Scientist: What surface does this minibinder cover on its target, an SseB family protein from Nesterenkonia? Here are the sequences.

Target: MTDQTPETEYDLSDLKSILVAAAANADANDKQYLDDDISAIFTSFLQVVVHIPSVSAADDDGFAPLLMKGLDGGSVLPIYTSDQEIPSELREQVETVAEVPGAGVVQSLANIMVVIDHGTAHQFFITSDQWAWFRSEVLEGGEGE

Starting binder, 63 residues: SRRYRASDIRRALRLFFRFIRKMRGKSKEEREEMYKELEEELKDNGPLYEIFLELVKRMFGIQ

Co-folded model of the target and the binder:
Amino acid sequence: MTDQTPETEYDLSDLKSILVAAAANADANDKQYLDDDISAIFTSFLQVVVHIPSVSAADDDGFAPLLMKGLDGGSVLPIYTSDQEIPSELREQVETVAEVPGAGVVQSLANIMVVIDHGTAHQFFITSDQWAWFRSEVLEGGEGE
Amino acid sequence: SRRYRASDIRRALRLFFRFIRKMRGKSKEEREEMYKELEEELKDNGPLYEIFLELVKRMFGIQ
Repeated sequence: MTDQTPETEYDLSDLKSILVAAAANADANDKQYLDDDISAIFTSFLQVVVHIPSVSAADDDGFAPLLMKGLDGGSVLPIYTSDQEIPSELREQVETVAEVPGAGVVQSLANIMVVIDHGTAHQFFITSDQWAWFRSEVLEGGEGE
Repeated sequence: SRRYRASDIRRALRLFFRFIRKMRGKSKEEREEMYKELEEELKDNGPLYEIFLELVKRMFGIQ
């Protein structure tokens, strides 16, 4: 018997499709994301433009992202792969939607949790700890491998 | 749209994070020089590495 399954390939411009497939794979893997899927999510996220709902803000402050409360009481920034993913309940609070490259989000928000496509079955959390973990564990950036 | 193999993505992303880590402690002039060296080293490595080169440029404000 020969294993002829080809290596997984990703369209890095289509972050939503990567997220949907990764969630399905995680469900089949005891709720744990596959390493290949995580790498593809981060690579796609860094390069694509994400949609960040904003509430009305003072002109001097500019951007005022909509923040949500997490289970531990901490702040969570919901970001979206498209305007269509923004839940209708949230849209009532949204004044504008900022379009920002994912790399800019990661650099700007060191002390806040980000969730991609919050409220969907394919939502994905990104934290500063996840970036550190990613370097050390998932990508073998820990130098020990 | 172009598709990339998981192994190629992992390798490129590992290099990207190593390079960013090295650049964080550098002056603007040093970062620009380091970017030019990286760009020359990777210019023939294909479109996946061009994506990462563009990301580095955006992240550090390199012209």

Colleague: The modelled site spans an acidic loop near the target's N-terminus, several helices, and its glutamate-rich C-terminal tail. Every structure and outcome here is predicted, and no binding has been measured. Each trial makes one substitution in the working design, the best binder so far.

Scientist: Does methionine in place of the binder's Arg3 weaken its hold?

Colleague: No, the predicted hold is about the same. Neither version settles into a reliable pose, so there are no contacts to compare at this loop position. Arg3 stays.

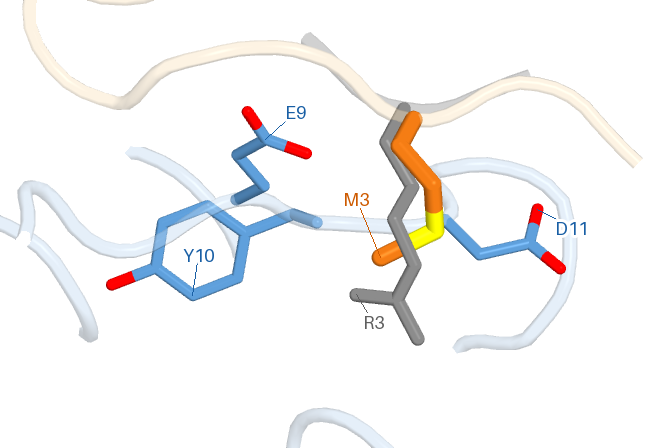
Methionine in place of Arg3 near the target's Glu9, Tyr10 and Asp11, with the old side chain gray, the new one orange and target residues blue. The close-ups each come from a single predicted structure, whose polar contacts are dashed; some don't hold up in repeat predictions, and the text doesn't count them.

Scientist: How does serine in place of Ile20 change affinity?

Colleague: It probably raises it greatly. A defined pose appears, with Ser20, in the binder's first helix, hydrogen bonding to the backbone of the target's Val138. A small polar side chain may suit this spot because it can approach the main chain closely. Ser20 enters the working design.

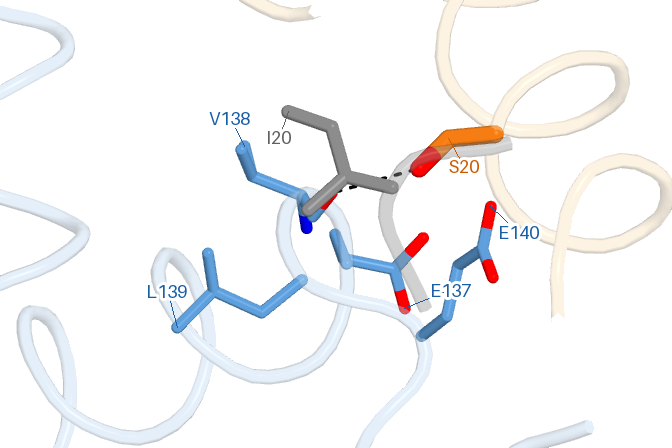
Serine in place of Ile20, with target residues Glu137 to Glu140.

Scientist: Does methionine in place of that Ser20 damage the interface?

Colleague: Yes, binding likely suffers. Methionine rests against the target's Val138 but gives up the hydrogen bond, and contacts shift along the binder's third helix. Both isoleucine and methionine fare worse than serine, suggesting that hydrophobic bulk is a poor replacement for the hydroxyl.

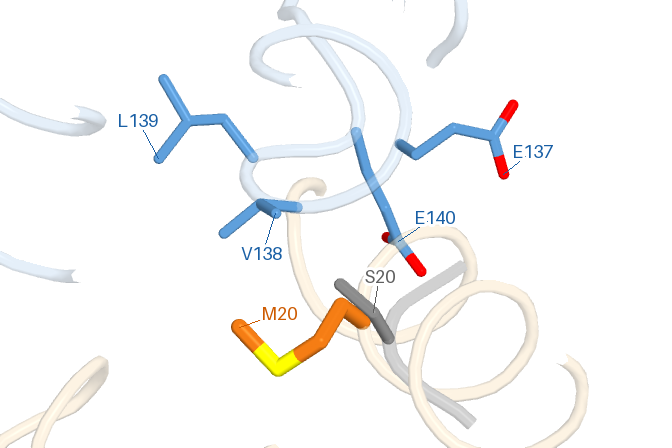
Methionine in place of Ser20, with target residues Glu137 to Glu140.

Scientist: What is expected of methionine in place of Arg21?

Colleague: Binding is likely far poorer than in the working design. Arg21, in the first helix, forms a salt bridge with the target's Glu137, whereas methionine finds no lasting partner. The pose moves, and the binder's Phe17 leaves Glu137 for the target's Trp131 and Phe134. The charge may help position the helix.

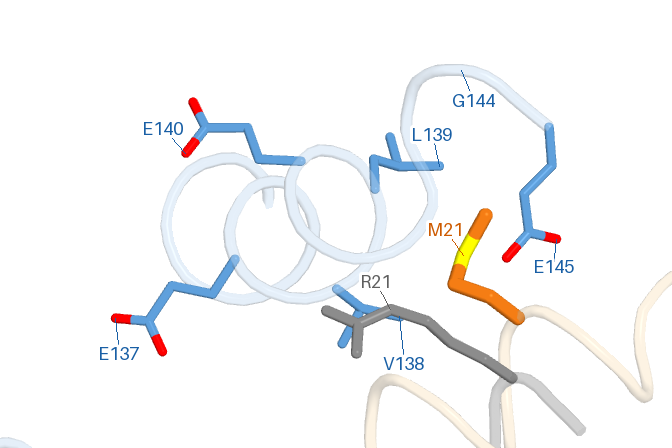
Methionine in place of Arg21, with target residues Glu137 to Glu140, Gly144 and Glu145.

Scientist: Is phenylalanine in place of Met23 enhancing, reducing or neutral for affinity?

Colleague: Neutral, by prediction. Met23, also in the first helix, only grazes the target's Glu140, and phenylalanine makes no consistent contact. The binder's Arg24 loses Glu140 too, at no evident cost. Met23 stays.

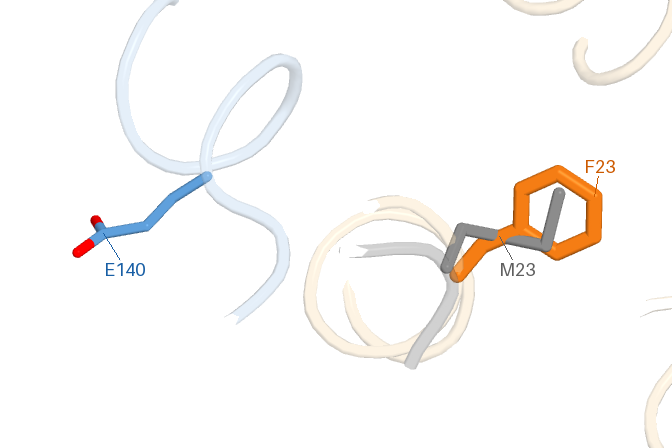
Phenylalanine in place of Met23, with the target's Glu140.

Scientist: Would isoleucine in place of Arg21 mature affinity?

Colleague: No, it erodes predicted affinity sharply. The salt bridge to the target's Glu137 gives way to a faint touch on its Arg135. With two differently shaped hydrophobic residues both costly, this acidic region seems to favor a positive charge.

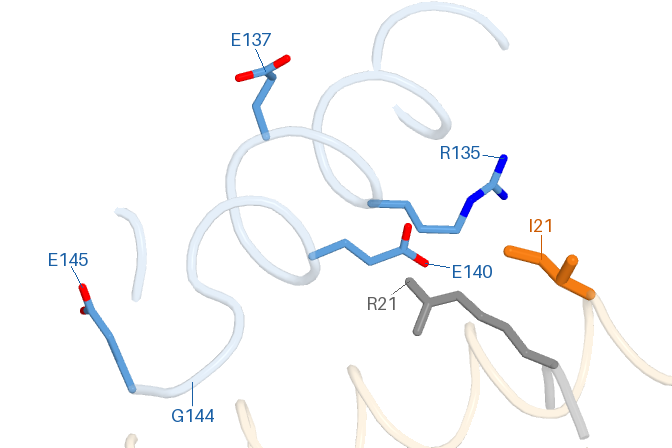
Isoleucine in place of Arg21, with the target's Arg135, Glu137, Glu140, Gly144 and Glu145.

Scientist: Does valine in place of Met59 loosen the binder's hold?

Colleague: No, the modelled hold becomes firmer. In the third helix, Met59 lies against the target's Ala103, Gln107 and Val138. Valine instead meets the target's Leu46, and its backbone hydrogen bonds to Gln107. The shorter side chain may let the helix seat better, although the binder's Arg58 loses a hydrogen bond to the target's Gln47 backbone. Val59 is carried forward.

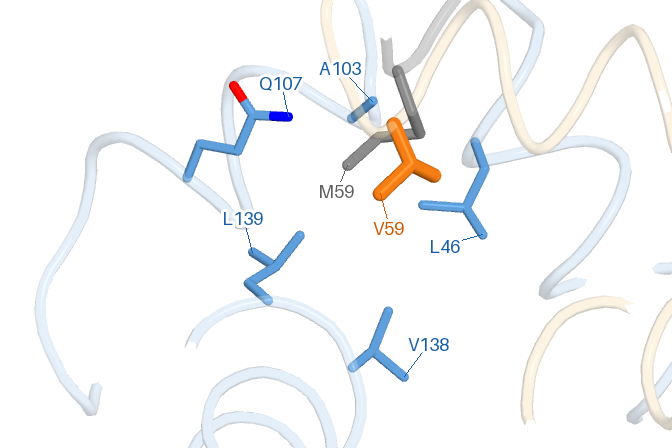
Valine in place of Met59, with the target's Leu46, Ala103, Gln107, Val138 and Leu139.

Scientist: What does histidine in place of Arg5 do to affinity?

Colleague: It probably lowers it. Both residues, in the binder's opening loop, lie against the target's Glu7 and Glu9, but only arginine forms a salt bridge with Glu7. Histidine is shorter and mostly uncharged, which may suit these acids less well. A new bridge from the binder's Arg3 to Glu9 does not make up the difference.

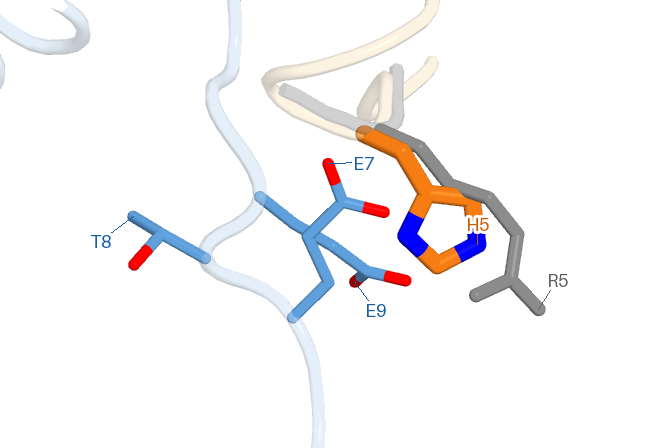
Histidine in place of Arg5, with the target's Glu7, Thr8 and Glu9.

Scientist: Does alanine in place of Arg58 harm the interface?

Colleague: No, it likely benefits binding. Arg58, in the third helix, leans on the target's Gln47, while alanine just brushes Leu46, Gln47 and Ala103. Elsewhere, the binder's Ser20 gains hydrogen bonds to the target's Glu137 and Gly141 backbones, though Arg5 loses its salt bridge. Removing bulk may let the whole binder settle differently. Ala58 joins the working design.

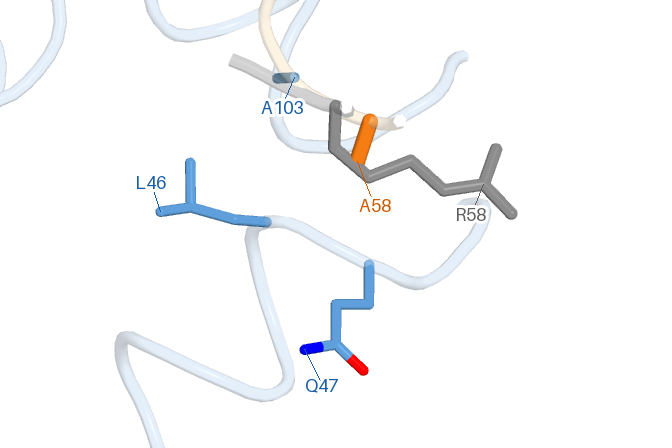
Alanine in place of Arg58, with the target's Leu46, Gln47 and Ala103.

Scientist: How does valine in place of Ile9 compare with the working design?

Colleague: Binding is likely impaired. Ile9, in the first helix, nestles among the target's Tyr10, Leu12, Ala40 and Thr43. Valine, one carbon smaller, no longer reaches Tyr10, and the binder's Ser20 loses its bonds to Glu137 and Gly141. This largely hydrophobic patch appears to need the fuller side chain.

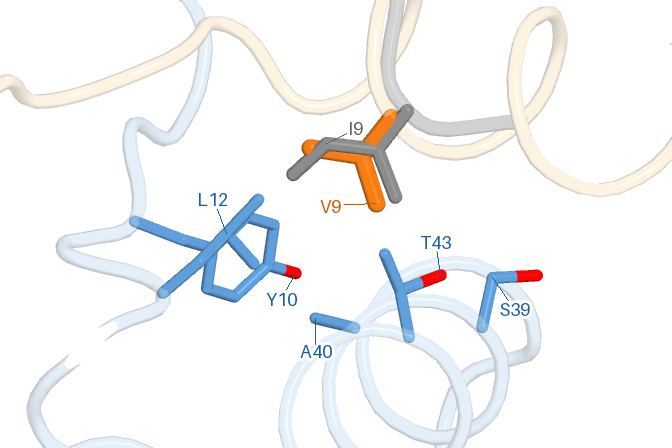
Valine in place of Ile9, with the target's Tyr10, Leu12, Ser39, Ala40 and Thr43.

Scientist: How would you classify methionine in place of Leu55?

Colleague: As affinity-reducing in the model. Leu55, in the third helix, covers the target's Thr43, Leu46 and Gln47; methionine keeps Thr43 and Leu46 but loses Gln47. Leucine's branched shape may fit this helical face better than a flexible, unbranched chain.

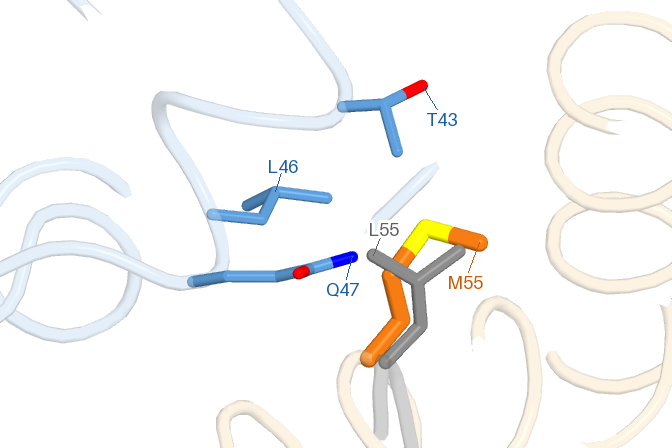
Methionine in place of Leu55, with the target's Thr43, Leu46 and Gln47.

Scientist: Would isoleucine in place of Met23 count as affinity maturation?

Colleague: No, predicted affinity falls. Neither residue holds a contact with the target, so direct contacts don't explain it. The binder's Ser20 trades the target's Gly141 for Val138, which hints at an indirect effect on the helix.

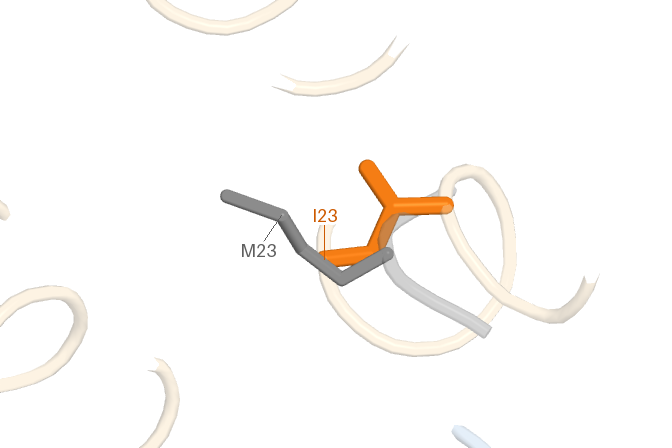
Isoleucine in place of Met23, with no target residue close enough to draw.

Scientist: Does leucine in place of Phe17 reduce the hold?

Colleague: Yes, the predicted hold weakens. Phe17, in the first helix, sits against the target's Trp133 and Glu137 and makes a main-chain hydrogen bond with Gly142. Leucine touches Glu137 and Val138, losing both Trp133 and that bond. The aromatic ring probably offers the tryptophan a better partner.

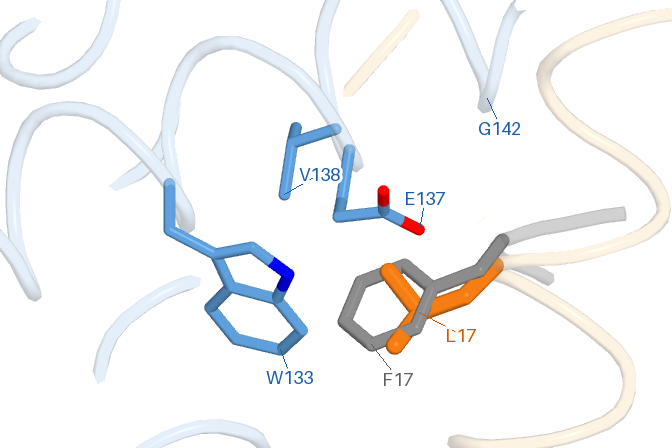
Leucine in place of Phe17, with the target's Trp133, Glu137, Val138 and Gly142.

Scientist: How does lysine in place of Arg3 affect affinity?

Colleague: It probably lowers it. Arg3 now lies along the target's Glu9 and Tyr10, with both a salt bridge to Glu9 and a hydrogen bond to its backbone. Lysine keeps the packing and adds Asp11, but makes neither bond. In this pose, arginine's broad guanidinium group seems to matter beyond its charge. The earlier methionine, tried without a reliable pose, says little about that.

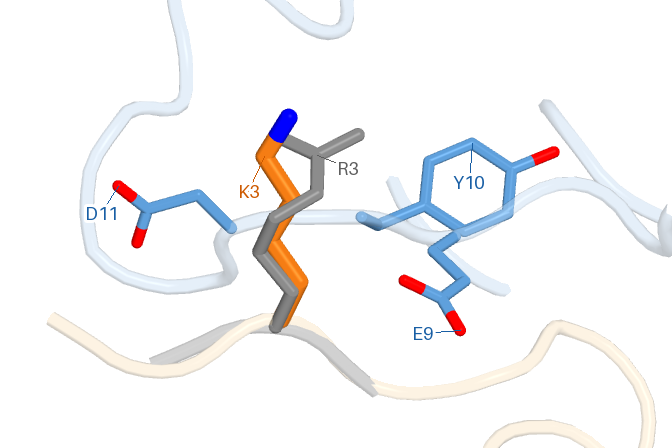
Lysine in place of Arg3, with the target's Glu9, Tyr10 and Asp11.

Scientist: Is the interface damaged by glycine in place of Ala6?

Colleague: No, binding likely holds. At the start of the first helix, glycine gives up alanine's packing against the target's Glu7 and Asp36, but its backbone still hydrogen bonds to Glu7 and Thr8. The main chain seems to do the work here. With no clear gain, Ala6 stays.

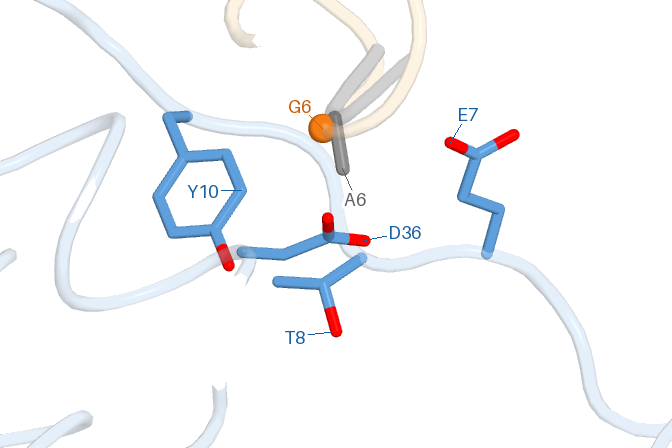
Glycine in place of Ala6, with the target's Glu7, Thr8, Tyr10 and Asp36.

Scientist: What is the expected outcome of lysine in place of Arg10?

Colleague: Binding is likely comparable. The binder's Arg10, in the first helix, forms a salt bridge with the target's Asp36, and lysine pairs with both Asp35 and Asp36. Either positive residue appears to serve, and the working design keeps arginine.

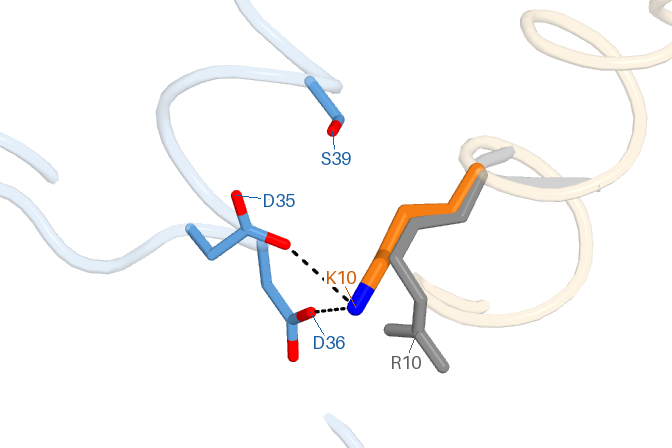
Lysine in place of Arg10, with the target's Asp35, Asp36 and Ser39.

Scientist: Which class does phenylalanine in place of Ala6 fall into?

Colleague: Strongly affinity-reducing, by prediction. It keeps alanine's packing on the target's Glu7 and Asp36 and the backbone bonds to Glu7 and Thr8, so the contacts don't account for the drop. Since glycine is tolerated, a large ring may crowd this acidic spot.

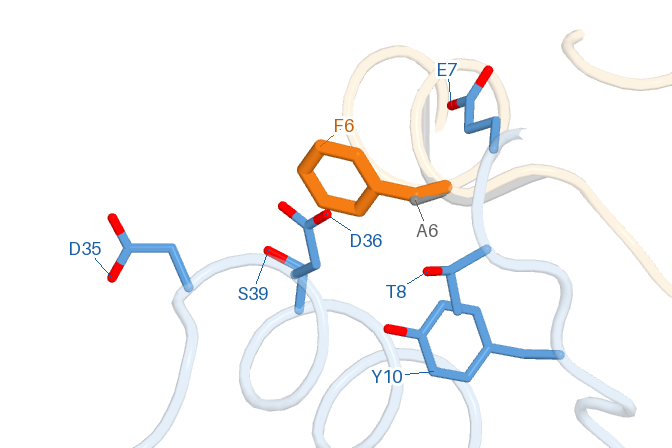
Phenylalanine in place of Ala6, with the target's Glu7, Thr8, Tyr10, Asp35, Asp36 and Ser39.

Scientist: Would glutamine in place of Arg5 mature affinity?

Colleague: No, computed affinity drops steeply. Arg5 spans the target's Glu7 and Glu9, while glutamine touches only Glu9, and the binder's Val59 slips off the target's Leu46. Even without a salt bridge, arginine's reach and charge may be valuable beside these glutamates.

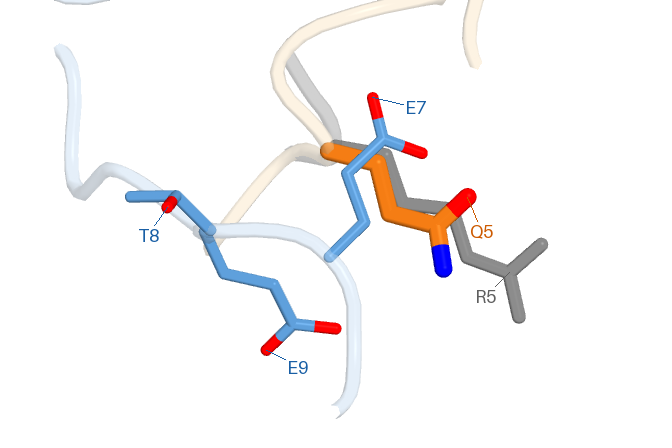
Glutamine in place of Arg5, with the target's Glu7, Thr8 and Glu9.

Scientist: Does asparagine in place of Arg5 lessen the hold?

Colleague: Yes, the predicted hold is reduced. Asparagine touches the target's Glu7 but not Glu9, and the binder's Ala6 and Ser7 lose hydrogen bonds to Glu7. Histidine, glutamine and asparagine all fit a preference for a long, positive side chain, though the contacts don't explain why glutamine costs most.

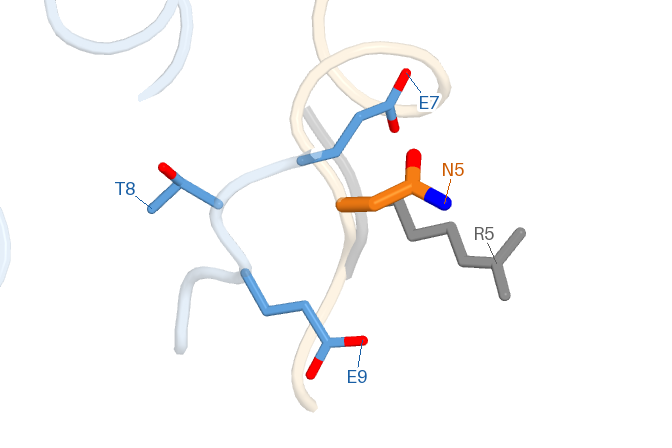
Asparagine in place of Arg5, with the target's Glu7, Thr8 and Glu9.

Scientist: Which design is best overall?

Colleague: The one with serine in place of Ile20, alanine in place of Arg58 and valine in place of Met59. It has a confidently modelled interface and is predicted to bind far better than the start.

Final binder: SRRYRASDIRRALRLFFRFSRKMRGKSKEEREEMYKELEEELKDNGPLYEIFLELVKAVFGIQ

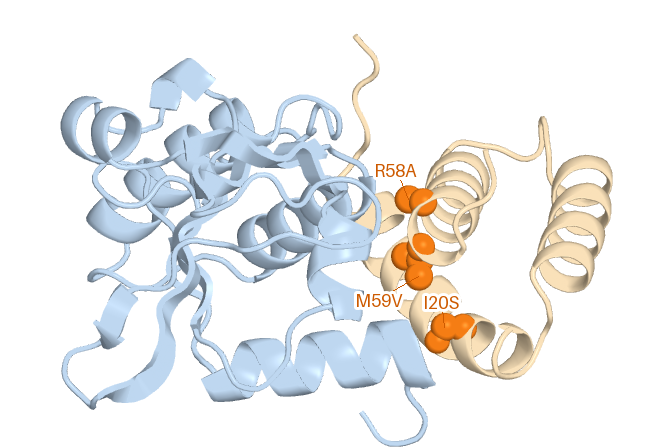
The final complex, with the target pale blue, the binder pale orange and the side chains that differ from the start as orange spheres.

Scientist: So what does this target want from a binder?

Colleague: The predictions favor positive residues facing its acids: arginine at binder positions 3 and 5 by the target's Glu7 and Glu9, arginine or lysine at 10 by Asp36, and Arg21, which finally pairs with Glu143. They favor a small residue at 6, whose backbone bonds to the target's N-terminal loop, and serine at 20 to bond with the backbone near its tail.

For packing, they favor the binder's Ile9 against the target's Tyr10 and Leu12, Phe17 against Trp133, and Leu55 and Val59 against Leu46, with a small alanine at 58. They argue against hydrophobic replacements at 20 and 21, a large ring at 6, uncharged residues at 5, and trimming 9 or 17. Even similar residues, such as lysine at 3 or methionine at 55, lower predicted binding, as does isoleucine at 23, away from the interface.